The target is an ArsR family transcriptional regulator from Actinomycetes.

Target sequence: MVDVFRALDDETRRLILDGLAERDGQTLFEICTMLTTRHGVGSSRQAISQHLAVLEDAGLVASERRGRTKVHHFNREPLAAIARRWPLTEEKPP

Starting minibinder sequence: EVTLEELFERYPEFREALEAFAEALEEDGPNPKEERERRSKLVRVVKEIAGSEENFRLIEKFLRLFFDSEEDLREFFREVRSQ

In silico complex, binder last:
């Protein structure tokens, strides 16, 4: 079982989340393209698919079928839970 | 210098064919018939656009990300170059 902290401890996985934060609902092909063109990351489709599986297991990514394609969404709730656990200020506790 | 984004803009059929092939690789359970059909379509599209050495090198670099082995990629380009 992969927790959120271990899922975030990889630069490629963080870049995937950055891309989804900028434009949500991307296919595996779009994510691979973004990593290659925007970040110079030439990881294989299989490697990126495994990164997405790690992120999904940690609850940070959710996938859905949209017509004939599978798209991936950034689920920020695990990050929001961390922020509520250790708030930036005492005025806004969870 | 030609970028991947410029190549996709210039040849939208290449983007479509490659995306379709990649989707067949990710579908639940292998579907060998659909994978072969999408691969064959990709071969035909790449034949049409790989006429320049600049395009070919960029296409090969990006396609490598979607093939499981060097041998599979080599066979793909053997088909691209055939007849």
């Amino acid at each position: 079982m992969v927790d959120v902290f271990r899922a975030l401890d990889d630069e490629t996985r963080r870049l995937i989340l950055d891309g989804l934060a900028e434009r949500d609902g991307q296919t595996l092909f779009e994510i691979c393209t973004m990593l290659t063109t925007r970040h110079g990351v030439g990881s294989s489709r299989q490697a990126i698919s495994q990164h997405l599986a790690v992120l999904e297991d940690a609850g940070l990514v959710a996938s859905e079928r949209r017509g004939r394609t599978k798209v991936h969404h950034f689920n920020r709730e695990p990050l929001a839970a961390i922020a509520r656990r250790w708030p930036l200020t005492e005025e806004k506790p969870p | 210098e030609v970028t991947l984004e410029e190549l996709f803009e210039r040849y939208p059929e290449f983007r479509e064919a490659l995306e379709a092939f990649a989707e067949a690789l990710e579908e639940d359970g292998p579907n060998p018939k659909e994978e072969r059909e999408r691969r064959s379509k990709l071969v035909r599209v790449v034949k049409e656009i790989a006429g320049s050495e600049e395009n070919f090198r960029l296409i090969e670099k990006f396609l490598r990300l979607f093939f499981d082995s060097e041998e599979d990629l080599r066979e793909f380009f053997r088909e691209v170059r055939s007849q």

Nobody has measured binding here, so every structure and outcome we discuss is a computed prediction.

## Trial 1: Ala24Tyr

We begin on the binder's second helix, swapping Ala24, which has no steady contact with the target, for tyrosine. Compared with the starting design, the predicted outcome is a loss. The tyrosine finds no lasting partner either, so the contacts don't explain the drop. We keep the starting design.

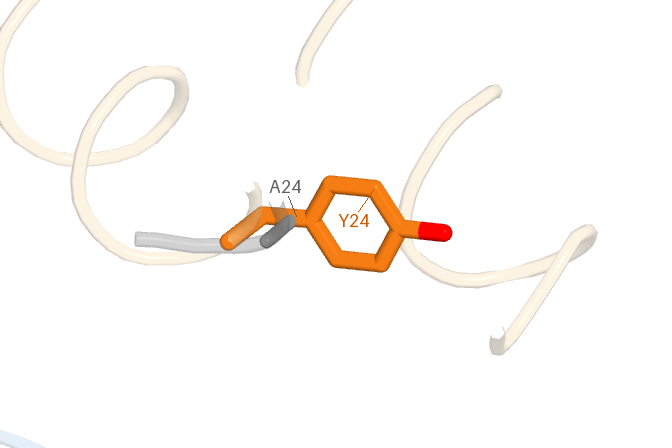
Ala24Tyr, with the old side chain in gray and the new in orange; target residues, blue in the close-ups, are too distant to appear here. Only one of the repeated predictions is pictured each time, with dashes for its possible hydrogen bonds; a bond that most other predictions lack is treated as absent in the text.

## Trial 2: Glu19Tyr/Glu26Leu/Phe62His

Now three swaps together. On helix 2, the binder's Glu19 touches target Phe29 and sits near the like-charged Glu30, while binder Glu26 rests on target Leu28. On helix 4, Phe62 meets the target's Phe29, Thr33 and Thr36.

In this binder, the combination sharply reduces predicted binding, and no reliable bound arrangement emerges. A polar histidine may suit Phe62's spot poorly, but we can't separate the three effects. We keep none of them.

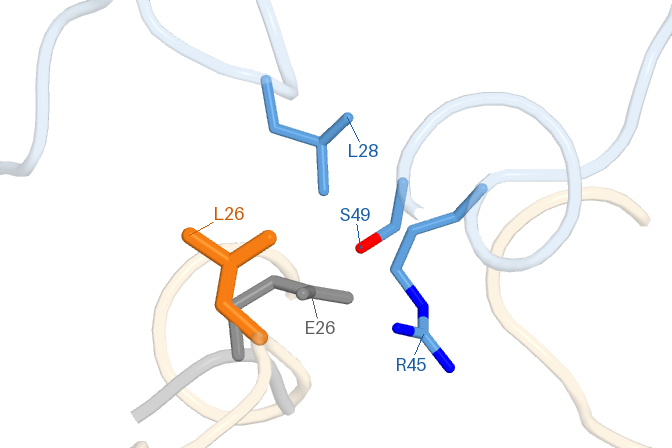
Glu26Leu, with the variant overlaid on the earlier design's pose, beside target Leu28, Arg45 and Ser49.

## Trial 3: Glu5Asp/Phe8Tyr/Glu26Leu

Glu26Leu returns, altering the contact with target Leu28, now with two swaps on helix 1. There, Glu5 touches target Thr37 and Phe8 touches target Phe29.

For this variant, we'd expect far weaker binding than the starting design's. It can't be placed on the target with confidence, and we set it aside. Glu26Leu is common to both triple swaps, which makes it a suspect without proving anything.

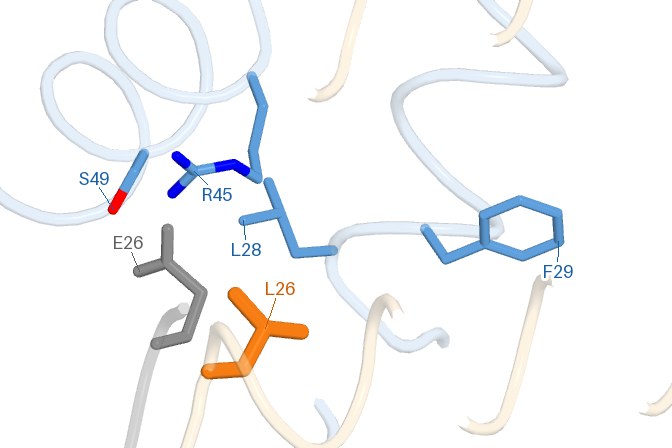
Glu26Leu with target Leu28, Phe29, Arg45 and Ser49.

## Trial 4: Leu18Ala

On helix 2, the binder's Leu18 lies against target Phe29, and this swap trims it to alanine. Predicted affinity goes up, giving us a new best design so far.

Ala18 still touches that ring. Elsewhere, binder Phe8 picks up target Thr33, while binder Phe62 loses target Thr36. Perhaps the smaller side chain lets the helices settle more comfortably around the target's Phe29.

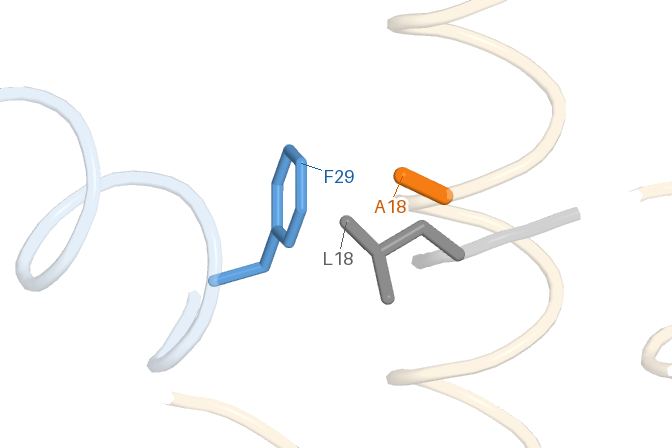
Leu18Ala next to target Phe29.

## Trial 5: Phe62Tyr

What about adding a single hydroxyl? Phe62, on binder helix 4, currently presses against target Phe29 and Thr33. According to the prediction, Phe62Tyr makes the binder far worse at holding the target, so phenylalanine stays.

The tyrosine still meets target Phe29, and a hydrogen bond replaces the packing on Thr33. Burying a hydroxyl means stripping away its water, and the new bond may not repay that cost.

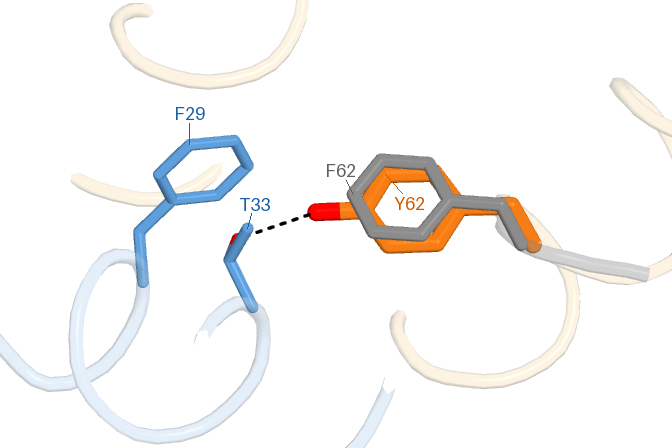
Phe62Tyr with target Phe29 and Thr33.

## Trial 6: Phe8Ser

Back on helix 1, the binder's Phe8 leans on target Thr33. Here it becomes a small, polar serine, and the computed consequence is that binding worsens greatly. We get no trustworthy pose to inspect. The ring probably fills space that supports the interface, the binder's own fold, or both. We retain it.

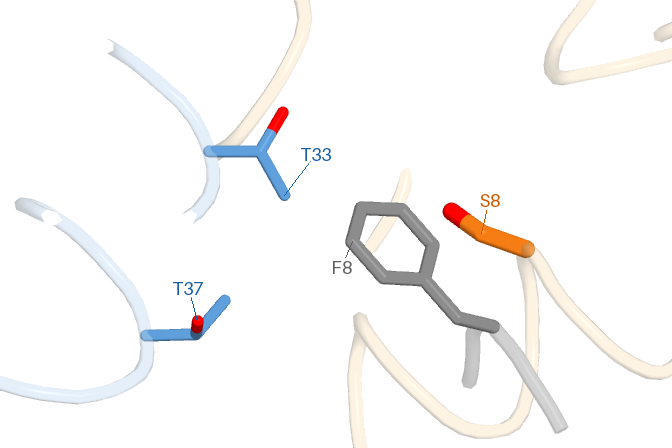
Phe8Ser near target Thr33 and Thr37.

## Trial 7: Leu65Ala

Leu65, on binder helix 4, nestles against target Gly42 and Ser44, and its backbone hydrogen-bonds to the backbone of target Arg45. Against the best design so far, the predicted result of Leu65Ala is a large loss.

The backbone bond survives, but the packing disappears. Alanine seems too short to cover this target loop, so leucine remains.

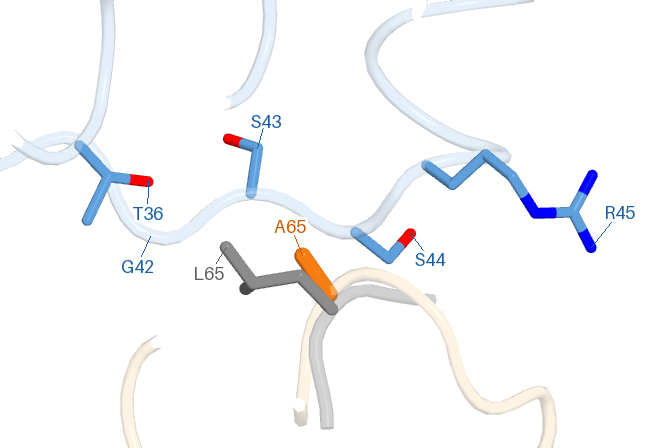
Leu65Ala with target Thr36, Gly42, Ser43, Ser44 and Arg45.

## Trial 8: Glu5Arg

Next comes a charge reversal on helix 1, where the binder's Glu5 touches target Thr37. In this binder, Glu5Arg does not appreciably alter modelled binding. The arginine only grazes that threonine, suggesting that neither this contact nor the charge matters much. We carry on with glutamate.

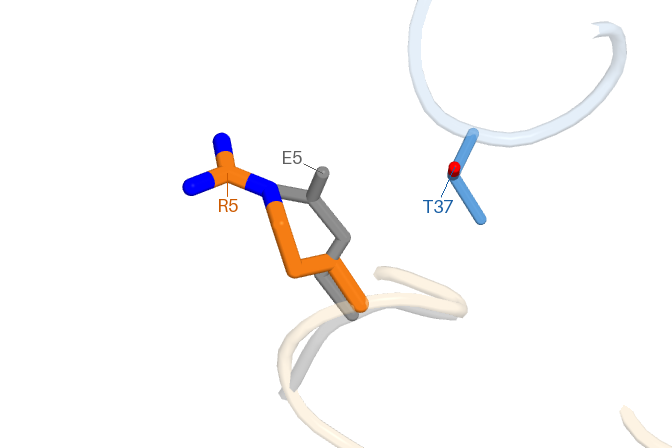
Glu5Arg beside target Thr37.

## Trial 9: Glu5Arg/Leu25Glu/Phe66Tyr

The same reversal beside target Thr37 now has company. The binder's Leu25, on helix 2, rests on target Arg45, and its Phe66, on helix 4, contacts target Phe29, Cys32 and Arg45.

We'd expect this variant to bind far more weakly than the best design so far, and we drop it. Its position on the target is uncertain. Since Glu5Arg alone changes little, suspicion falls on the other two swaps, each of which brings a polar group into a hydrophobic position.

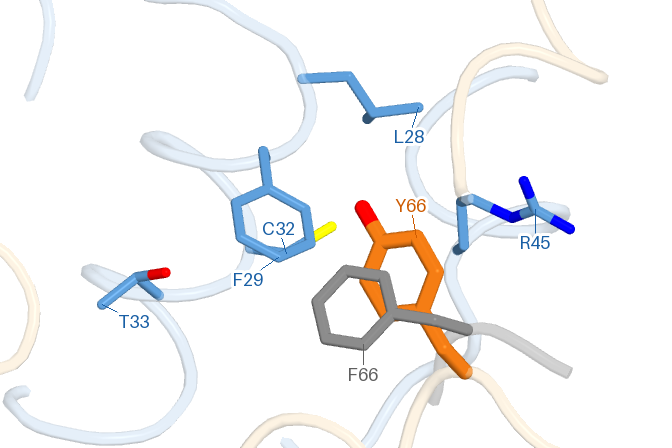
Phe66Tyr among target Leu28, Phe29, Cys32, Thr33 and Arg45.

## Trial 10: Arg15Tyr

Arg15, on binder helix 2, is another neighbor of target Phe29. Swap it for tyrosine, and predicted affinity rises. This becomes the best design so far, carrying Leu18Ala too.

Tyr15 keeps the contact, and the binder's Phe62 and Leu65 both gain packing on target Thr36. One reading is that an aromatic partner suits the target's Phe29 and helps seat helix 4 as well.

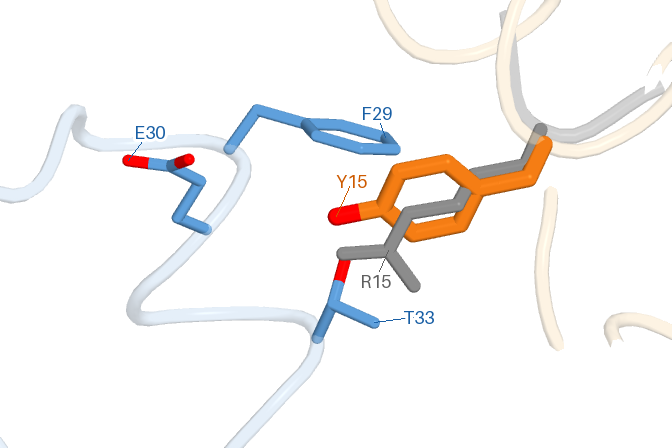
Arg15Tyr with target Phe29, Glu30 and Thr33.

## Trial 11: Glu19Gly

One helical turn along, binder Glu19 touches target Phe29 and lies near the target's negative Glu30. According to the prediction, Glu19Gly leaves the binder no better or worse at holding the target.

Glycine hardly reaches the ring, while binder Glu23 gains a hydrogen bond to target Thr69. Relief from charge repulsion may be offset by lost packing and a less stable helix. We keep Glu19.

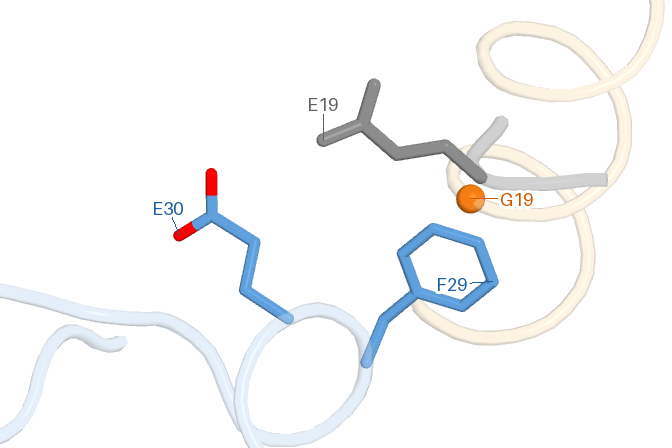
Glu19Gly beside target Phe29 and Glu30.

## Trial 12: Lys41Asn

Over on helix 3, the binder's Lys41 makes no consistent contact with the target. When it becomes asparagine, computed binding holds about level. The asparagine doesn't engage the target either, which likely explains the indifference. The swap isn't carried forward.

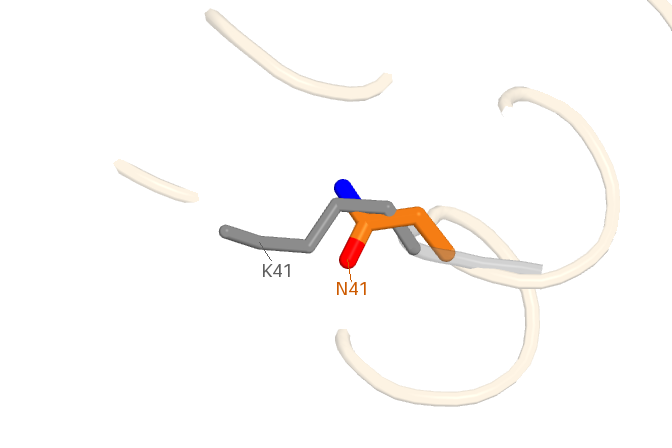
Lys41Asn, with no target residue near enough to draw.

## Trial 13: Asn31Leu

Asn31 sits in a binder loop and just brushes target Arg68. Measured against the best design so far, Asn31Leu is predicted to be a wash.

Leucine makes the same glancing contact, so its hydrophobic surface probably goes unused. A salt bridge appears between binder Glu5 and target Arg38, with no evident net benefit. We stay with asparagine.

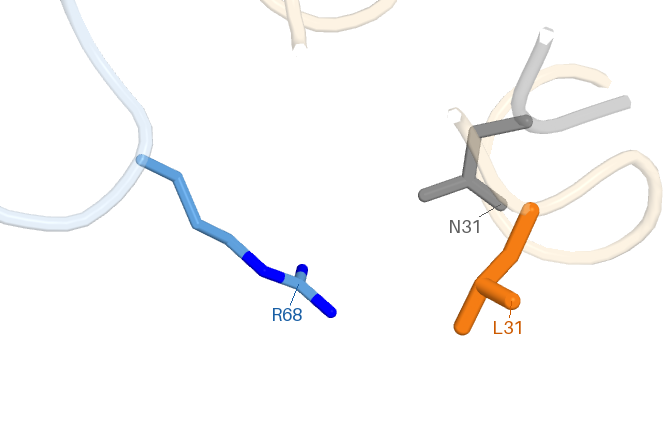
Asn31Leu near target Arg68.

## Trial 14: Leu65Met

We return to binder Leu65 on helix 4, now touching target Thr36 and Gly42 and still bonded to the backbone of target Arg45. In this binder, Leu65Met reduces predicted binding.

Methionine preserves the backbone bond but packs against target Cys32 instead. Taken with the alanine result, this suggests that the site prefers leucine's size and branched shape. Leucine stays.

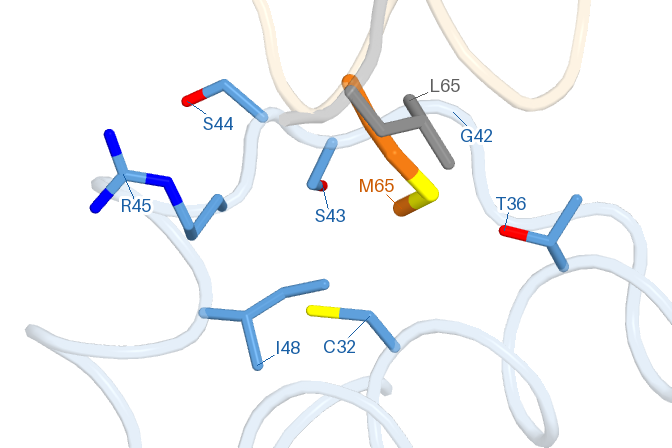
Leu65Met with target residues including Cys32, Thr36, Gly42 and Arg45.

## Trial 15: Leu4Ala/Glu27Asp/Leu65Phe

Here binder Leu4, touching target Thr37 from helix 1, shrinks. So does Glu27, a loop residue salt-bridged to target Arg68. Binder Leu65, beside target Thr36, Gly42 and Arg45, grows into a ring.

We'd expect much weaker binding than the best design so far offers, and no dependable complex emerges. Crowding at position 65 would fit the earlier swaps there, though either shortened side chain could contribute. All three are discarded.

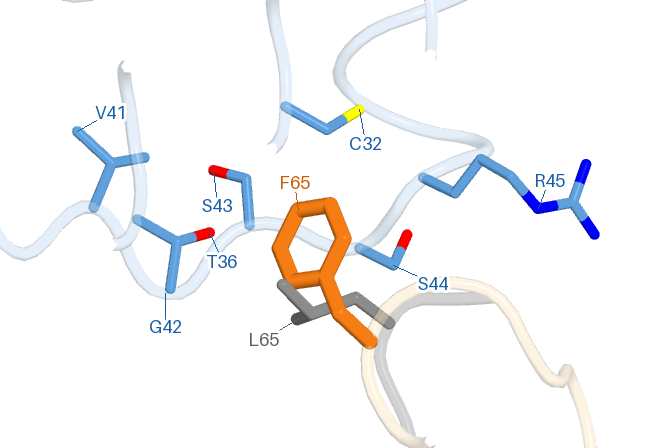
Leu65Phe with target residues including Cys32, Thr36, Gly42, Ser44 and Arg45.

## Trial 16: Glu23Asp/Glu27Leu/Arg78Ala

The binder's Glu23, on helix 2, touches target Thr69. Its loop residue Glu27 pairs with target Arg68, and its Arg78, on helix 5, has no steady target contact. According to the prediction, swapping all three makes the binder better at holding the target, and we keep them.

Asp23 only skims target Thr27, Phe29 and Thr69, while Leu27 trades the salt bridge for packing against target Arg68. Arginine's long side chain offers nonpolar surface, which may favor leucine, but no single swap can take the credit.

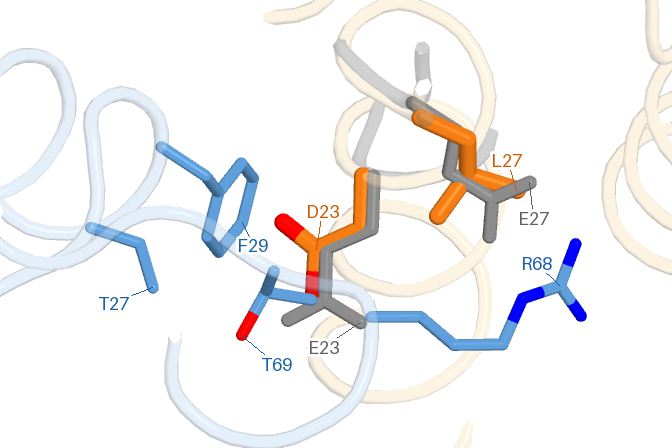
Glu23Asp/Glu27Leu with target Thr27, Phe29, Arg68 and Thr69.

## What the target asks of a binder

That variant is our overall best. It carries Arg15Tyr/Leu18Ala/Glu23Asp/Glu27Leu/Arg78Ala, has a confidently modelled interface, and is predicted to bind far better than the start.

Final sequence: EVTLEELFERYPEFYEAAEAFADALELDGPNPKEERERRSKLVRVVKEIAGSEENFRLIEKFLRLFFDSEEDLREFFAEVRSQ

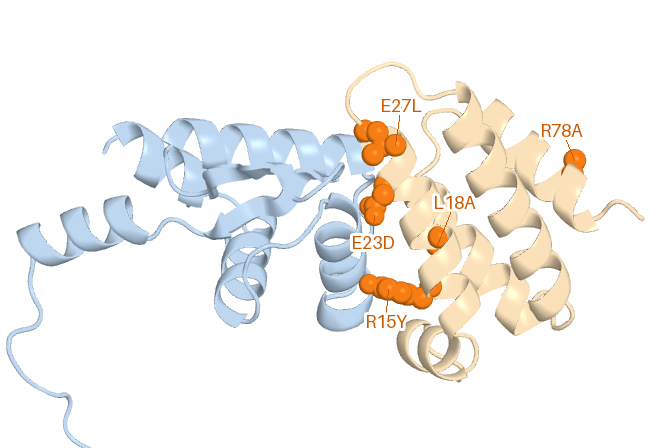
The whole final complex, with the target pale blue, the binder pale orange, and side chains that differ from the start as orange spheres.

So what should you take home? The predictions favor a fitted, largely hydrophobic cradle around target Phe29. The binder builds it with aromatic Tyr15, Phe62 and Phe66 and small Ala18 and Ala22, while its Phe8 covers nearby target Thr33. At binder position 65, they favor leucine, lying against target Thr36, Gly42 and Ser44 with a backbone hydrogen bond to Arg45.

Around that core, two target arginines each receive both packing and a negative partner. Target Arg45 gets the binder's Leu25 and Phe66, plus salt bridges from Glu26 and Asp68. Target Arg68 gets the binder's Leu27 and a salt bridge from Glu34.

Binder positions 5, 19, 31 and 41 tolerate the single swaps tried. The predictions argue against losing the ring at 8, adding a hydroxyl at 62, replacing leucine at 65 or putting tyrosine at 24, and, less certainly, against polar groups at 25 and 66 or leucine at 26. In the core, they favor side chains that fit closely, even over one that adds a hydrogen bond.